The target is a PadR family transcriptional regulator from Chloroflexota: MRRRGRGRRAVRMLEPALLLLLHRGPAHGYTLLEQLDEFGLDNLNPSVVYRALRDMEARSWATSTWDEEQTQGPPRRVYHMTALGDEVLAQWAQDLEETRNRIEYLLDVYTQHMAKGEG

The starting binder is an antibody Fv: VH: QVQLVQSGAEVKKPGASVKVSCKAFGYTFTESYMHWVRQAPGQGLEWVGWIIIAVGKTNYAQKFQGRVTMTRDTSISTAYMELSRLRSDDTAVYYCARVHEDHPGADIWGQGTMVTVSS VL: DIQMTQSPSSVSASVGDRVTIACRASESIDDYLNWYQQRPGKAPQLLIYAADKLQSGVPSRFSGSGSGTDFTLTINSLQPEDFATYYCQQNYTMALTFGGGTKLEIK

Modelled complex:
Amino acid sequence: MRRRGRGRRAVRMLEPALLLLLHRGPAHGYTLLEQLDEFGLDNLNPSVVYRALRDMEARSWATSTWDEEQTQGPPRRVYHMTALGDEVLAQWAQDLEETRNRIEYLLDVYTQHMAKGEG
Amino acid sequence: QVQLVQSGAEVKKPGASVKVSCKAFGYTFTESYMHWVRQAPGQGLEWVGWIIIAVGKTNYAQKFQGRVTMTRDTSISTAYMELSRLRSDDTAVYYCARVHEDHPGADIWGQGTMVTVSS
Amino acid sequence: DIQMTQSPSSVSASVGDRVTIACRASESIDDYLNWYQQRPGKAPQLLIYAADKLQSGVPSRFSGSGSGTDFTLTINSLQPEDFATYYCQQNYTMALTFGGGTKLEIK
């Protein structure tokens, strides 16, 4: 179970979001940075995203190659999800679902309690 | 040798524009992003904005939004900052500073460009 | 934007002293905190990145610590060349912010 972060909630969601984006296909770091907007992770400095990608590569959740087939400009680093990364993503998806279920239960209890009390 | 070389000092009148250049040597220009930071005489450092060199995406400090434009020309490894509608409190030394993709700090700084705005 | 507050604004110390400079963020920035040294008339130079990691070529008498909101730069045996202004800077958010600076004067 992940430790609850105060101002770190966006960073804790970052690795699952990056793995999900890489599940859609290989991408370079700038593309991933733009696509993070979809998950509400649009205020992170590029260095935060790039450190996460390098950490994921060090853990073998992702790999990177140089896109030398693109000769119209400088080569770019392209990130690819690994099989291990896919397994990590699946585990994080399950962990997030369990957390959502706990939150939904708490909100249901609150709503039912407040409906009875408002009489 | 890794270095950033900026254009020379400028003297401008209020209402004019200035464009400062920053040429990179000794590293892969497109694997970085560039900060622009200014320092008024006797004052501290103030962040103006950044540009992701590979794709040209920018982010500007709110104070400069609408007056600053950051661009780059990757064919000559040069970044630019243009500041319009100058006023006397824009008098400052303007620095470019490189941040490598996997390094969170600005490890290479230009020598600075003094911009003086006076009537 | 995240406000960065440095203290003290200036400090006077002797060669050999231990000097501590504080930096506080208005909200958590994890360890995305850099320290820069600026000697008079020169561009800033990176000393510490990621709160506690020493930049290549920086003497080991410099150290950084902290995470979250409270950060410290320490110089353990002050040398004459350490006369400078020191800035903290967060790079957690899209908009970067610097602290106000700490001027270190050598007696």

The site centres on the target's D42 to N45 loop and the following helix, which carries P46, S47, V48, Y50, R51 and R54. Around them lie G7 to V11, Y30, W66 and P74 to R77. Binder residues are marked VH or VL, and unmarked residues belong to the target. Numbering is sequential along each chain. All structures and binding effects here are computed estimates that still need testing by experiment.

Is it correct to say that the variant with VH W50->V and VL Y32->V outperforms the starting design?

Result: No, it is predicted to underperform badly. In the starting design, VH W50 in CDR-H2 rests against P46, while VL Y32 in CDR-L1 covers V48 and R51 and hydrogen bonds to the latter. The variant cannot be placed reliably on the target. Valine is probably too short to replace one or both rings.

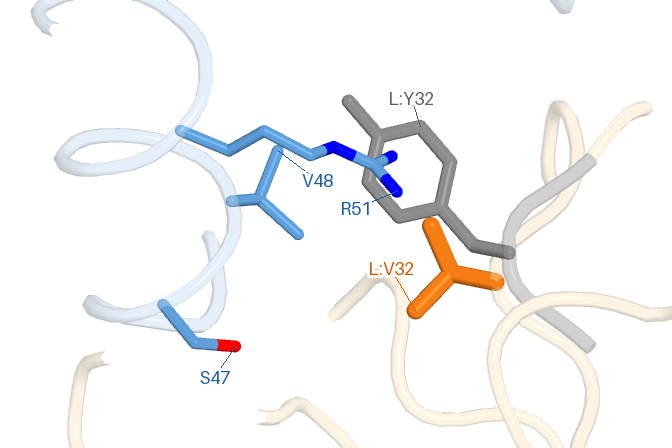
VL Y32->V beside target S47, V48 and R51, with the old side chain gray, the new one orange and target residues blue. Only one of the repeated predictions is pictured each time, with dashes for its possible hydrogen bonds; only those that persist from model to model count as bonds in the text.

Do VH P104->H and VL D31->Q compromise binding?

Result: Yes, predicted binding suffers severely. VH P104 in CDR-H3 only grazes S47, but VL D31 in CDR-L1 forms a salt bridge with R51. No dependable binding mode emerges after the swaps. Losing a negative charge beside this arginine-bearing helix is a plausible cause, though the bulkier histidine may contribute.

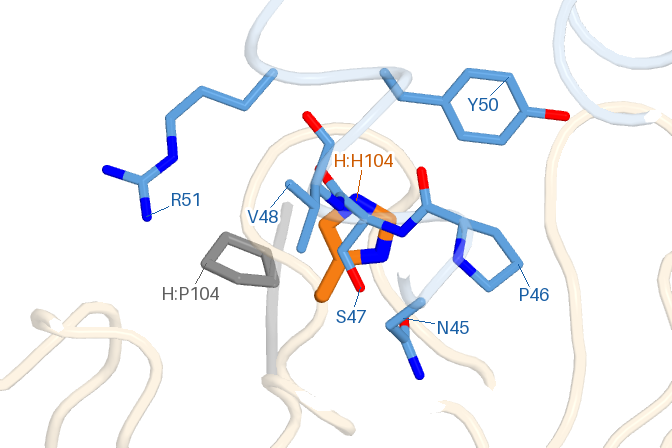
VH P104->H laid onto the earlier design's pose, near target S47, Y50 and R51.

Would the variant with VL D30->Y and VL N91->D bind better or worse than the starting design?

Result: Better, by prediction. VL D30 in CDR-L1 gives up a salt bridge with R8, and the tyrosine lies across G7, R8 and V11, hydrogen bonding to the G7 backbone. VL 91 in CDR-L3 only brushes N45, S47 and V48 as either residue. The ring's broader contact may explain the gain, but neither swap is tested alone. Both carry forward in what is now the current lead.

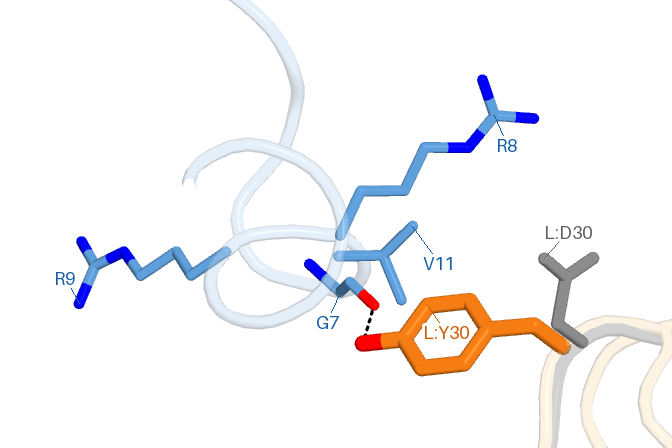
VL D30->Y beside target G7, R8, R9 and V11.

Is there any binding benefit from VL Y30->N with VL M94->K?

Result: Neither benefit nor harm is predicted, and the lead stays. VL N30 loses the ring's contacts and just reaches V11. In CDR-L3, VL K94 keeps the backbone hydrogen bond to N43, trading methionine's contact with L44 for packing against D42 and a hydrogen bond to its backbone. A gain there may offset a loss at VL 30.

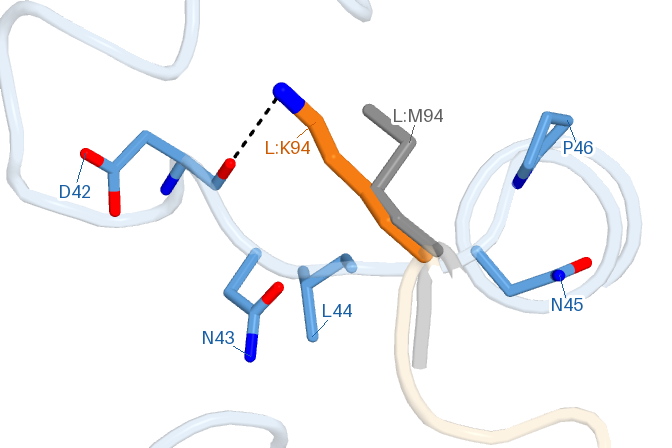
VL M94->K along target D42 to P46.

Is it correct that VL T93->I with VL L96->R outperforms the current lead?

Result: No, it is predicted to underperform. In CDR-L3, VL I93 keeps threonine's backbone hydrogen bond to N45 but loses its packing on N43. VL L96 skims N45, whereas the arginine finds no lasting partner. Despite new contacts elsewhere, the hydrogen bonds from VH Y33 to N45 and VL Y32 to R51 disappear, suggesting that the larger residues unsettle the fit.

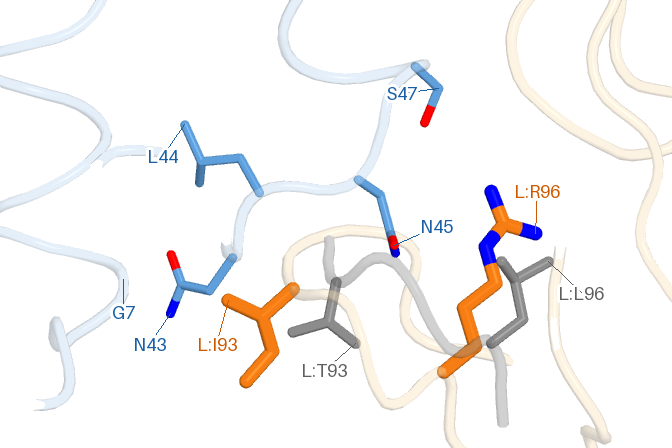
VL T93->I and VL L96->R near target N43, L44, N45 and S47.

Do VL Y30->T and VL Y92->H compromise binding?

Result: Yes, the predicted loss is large. In the lead, VL Y92 in CDR-L3 sits against V11 and L44 and pairs its backbone with that of N45. The variant docks differently: VL H92 pairs with the G73 backbone, and VL T30 keeps none of the contacts with G7, R8 and V11. The two tyrosines may help set the binder's orientation.

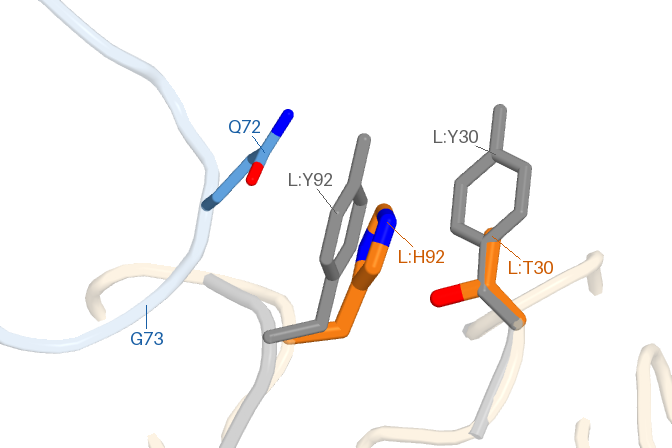
VL Y92->H and VL Y30->T near target Q72 and G73, with the old binder laid onto the variant's pose.

Would VL T93->H with VL M94->Q bind better or worse than the current lead?

Result: Worse, as modelled. Both positions keep their backbone hydrogen bonds, but VL H93 no longer rests on N43, and VL Q94 touches N43 without methionine's contact with L44. Side-chain fit against this loop appears to matter even when the backbone bonds survive.

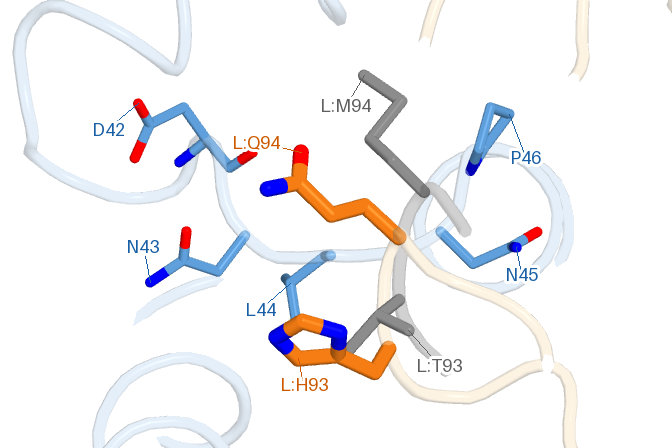
VL M94->Q and VL T93->H along target D42 to P46.

Is there any binding benefit from VH E101->G with VL T93->N?

Result: None; the pair is a major predicted liability. In the lead, VH E101 in CDR-H3 leans on Y50, and VL T93 meets N43 and N45. The variant's placement is too uncertain to assign contacts. Glycine removes a side chain and may loosen CDR-H3, although its effect cannot be separated from the asparagine's.

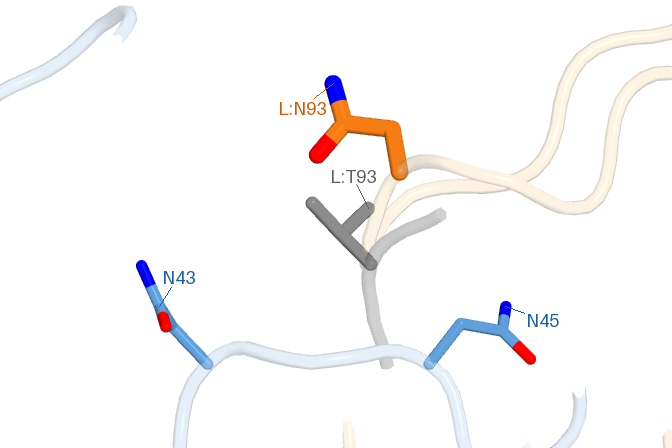
VL T93->N beside target N43 and N45.

Is it correct that VH E101->P with VL Y30->S outperforms the current lead?

Result: No, it is predicted to fall far short, and no trustworthy complex emerges. Proline may distort CDR-H3 where it meets Y50, and serine is probably too small to span G7, R8 and V11 as tyrosine does.

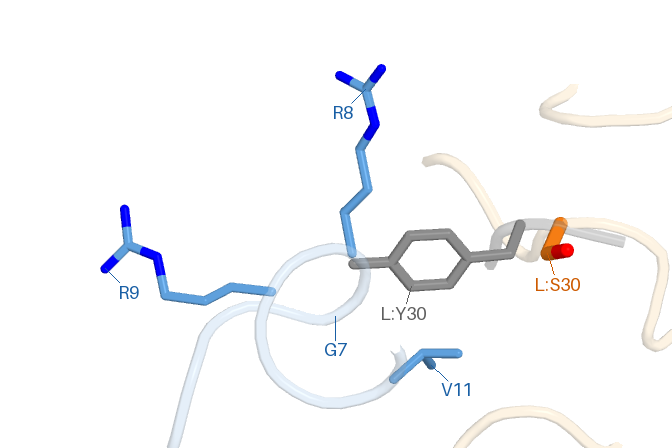
VL Y30->S beside target G7, R8, R9 and V11.

Do VL D91->T and VL T93->A compromise binding?

Result: Yes, heavily, according to the prediction. VL T91 gains a backbone hydrogen bond to S47, which the aspartate only brushes, while VL A93 keeps its bond to N45 but leaves N43. Hydrogen bonds from VH Y33 to S47 and VL Y32 to R51 also vanish, so the losses seem to outweigh the new bond.

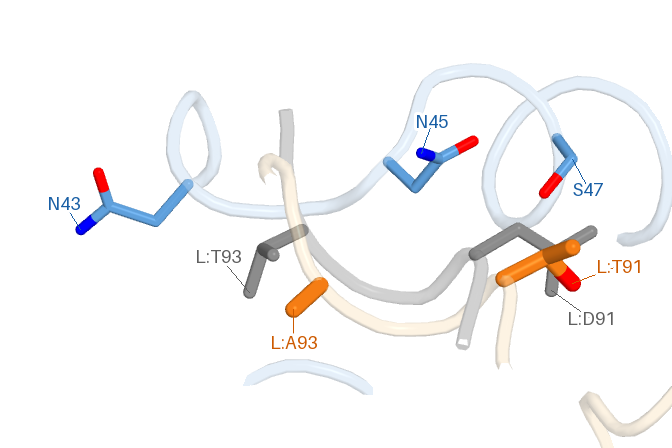
VL D91->T and VL T93->A near target N43, N45 and S47.

Would VH V99->N with VH P104->D bind better or worse than the current lead?

Result: Better, by prediction. Both CDR-H3 positions start with only a faint touch on S47. VH N99 stays that way, but VH D104 forms salt bridges with R51 and R54. VH E101 also gains a hydrogen bond to Y50 and VL D91 bonds to S47, while VH Y33 and VL Y32 lose their bonds to S47 and R51 respectively. Matching an acid to two arginines is the likeliest explanation, though VH N99 may contribute. Both swaps join the current lead.

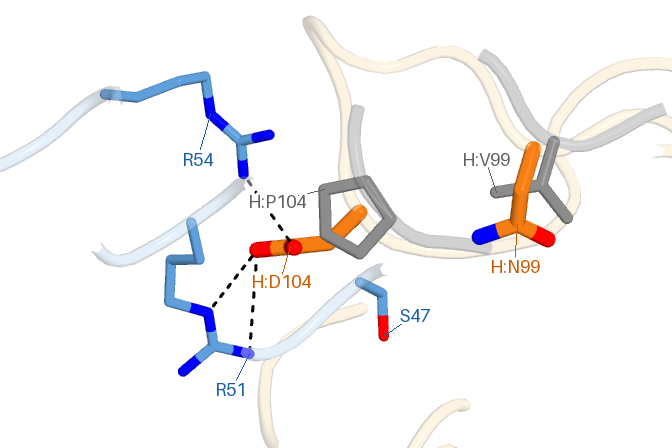
VH P104->D and VH V99->N near target S47, R51 and R54.

Is there any binding benefit from VH E101->R with VL Y32->H?

Result: Predicted binding is about the same, so neither swap is kept. VH R101 still lies against Y50 but no longer hydrogen bonds to it. It adds a salt bridge with E57 and a hydrogen bond to Y79, perhaps offset by repulsion from nearby R77. VL H32 preserves the ring contact with V48 and R51 and hydrogen bonds to R51, while VL D91 loses its side-chain bond to S47.

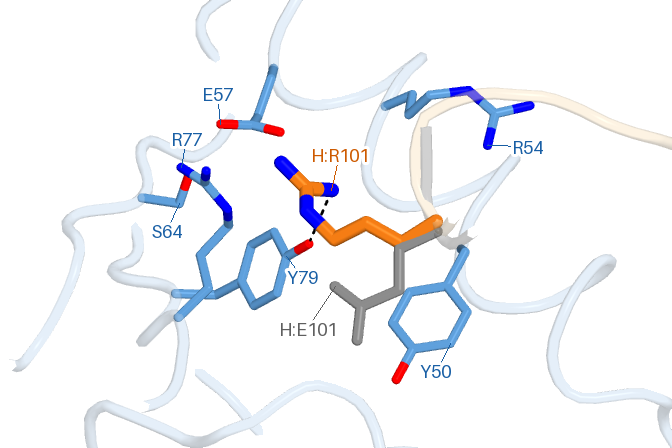
VH E101->R among target Y50, R54, E57, R77 and Y79.

Is it correct that VH Y33->V with VL L96->M outperforms the current lead?

Result: No, it is expected to underperform. In CDR-H1, VH V33 still touches P46 but cannot supply tyrosine's hydrogen bond to N45, and VL M96 loses leucine's light contact there. The bond from VH E101 to Y50 and the packing of VL Y30 on V11 go too, suggesting that changes around N45 spread across the interface.

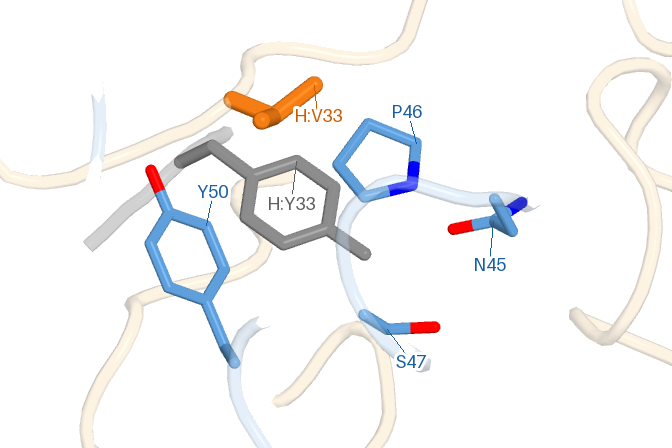
VH Y33->V beside target N45, P46, S47 and Y50.

Do VH E101->D and VL T93->S compromise binding?

Result: Yes, predicted binding is weaker. VH D101 keeps its contact with Y50 and backbone bond to R54 but loses the hydrogen bond to Y50, plausibly because it is one carbon shorter. VL S93 holds N45 as threonine does, so its contacts reveal no cost. Nearby, VL D91 loses its backbone bond to S47 as VH Y33 gains a bond to that serine.

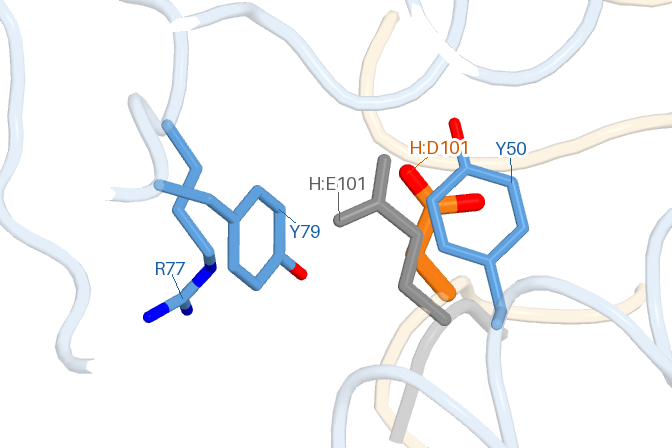
VH E101->D beside target Y50, R77 and Y79.

Would VL S28->G with VL Y92->F bind better or worse than the current lead?

Result: Neither; modelled binding is on par, and the lead stays. VL 28 in CDR-L1 goes from no lasting contact to grazing R8. VL F92 keeps the contacts with V11, L44 and the N45 backbone and adds V48, suggesting that the tyrosine hydroxyl is dispensable.

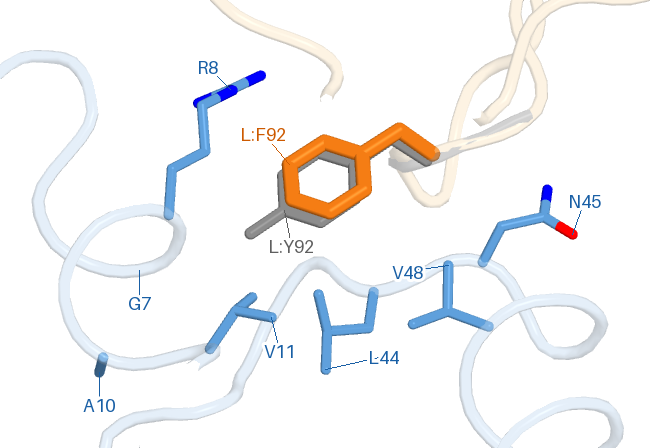
VL Y92->F among target V11, L44, N45 and V48.

The best design overall carries VH V99->N, VH P104->D, VL D30->Y and VL N91->D. It is predicted to bind far better than the start, with moderate confidence in its modelled interface.

Its sequence is: VH: QVQLVQSGAEVKKPGASVKVSCKAFGYTFTESYMHWVRQAPGQGLEWVGWIIIAVGKTNYAQKFQGRVTMTRDTSISTAYMELSRLRSDDTAVYYCARNHEDHDGADIWGQGTMVTVSS VL: DIQMTQSPSSVSASVGDRVTIACRASESIYDYLNWYQQRPGKAPQLLIYAADKLQSGVPSRFSGSGSGTDFTLTINSLQPEDFATYYCQQDYTMALTFGGGTKLEIK

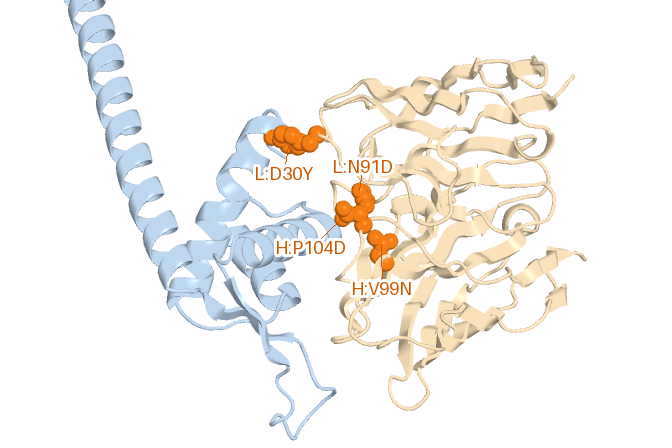
The whole final complex, with the target pale blue, the binder pale orange and side chains that differ from the start as orange spheres.

What does this target want from a binder?

The predictions favor acids facing the helix arginines, with VH D104 meeting R51 and R54 and VL D31 meeting R51, while VL D91 hydrogen bonds to S47. They favor a long side chain at VH 101 against Y50, where glutamate serves and arginine appears tolerated.

They also favor rings: VH Y33 and VH W50 around N45 and P46, tyrosine or histidine at VL 32 over V48 and R51, and tyrosine or phenylalanine at VL 92 against V11 and L44. Tyrosine at VL 30 suits R8 and V11, though asparagine holds level when paired with VL K94. The backbone of VL 92 to 94 grips N43 and N45, with threonine preferred at VL 93.

Because the swaps come in pairs, blame for any single one is uncertain. Still, the predictions argue against replacing VL T93 or VL L96, shrinking interface rings to valine, neutralizing VL D31, placing histidine at VL 92, or putting glycine, proline or aspartate at VH 101.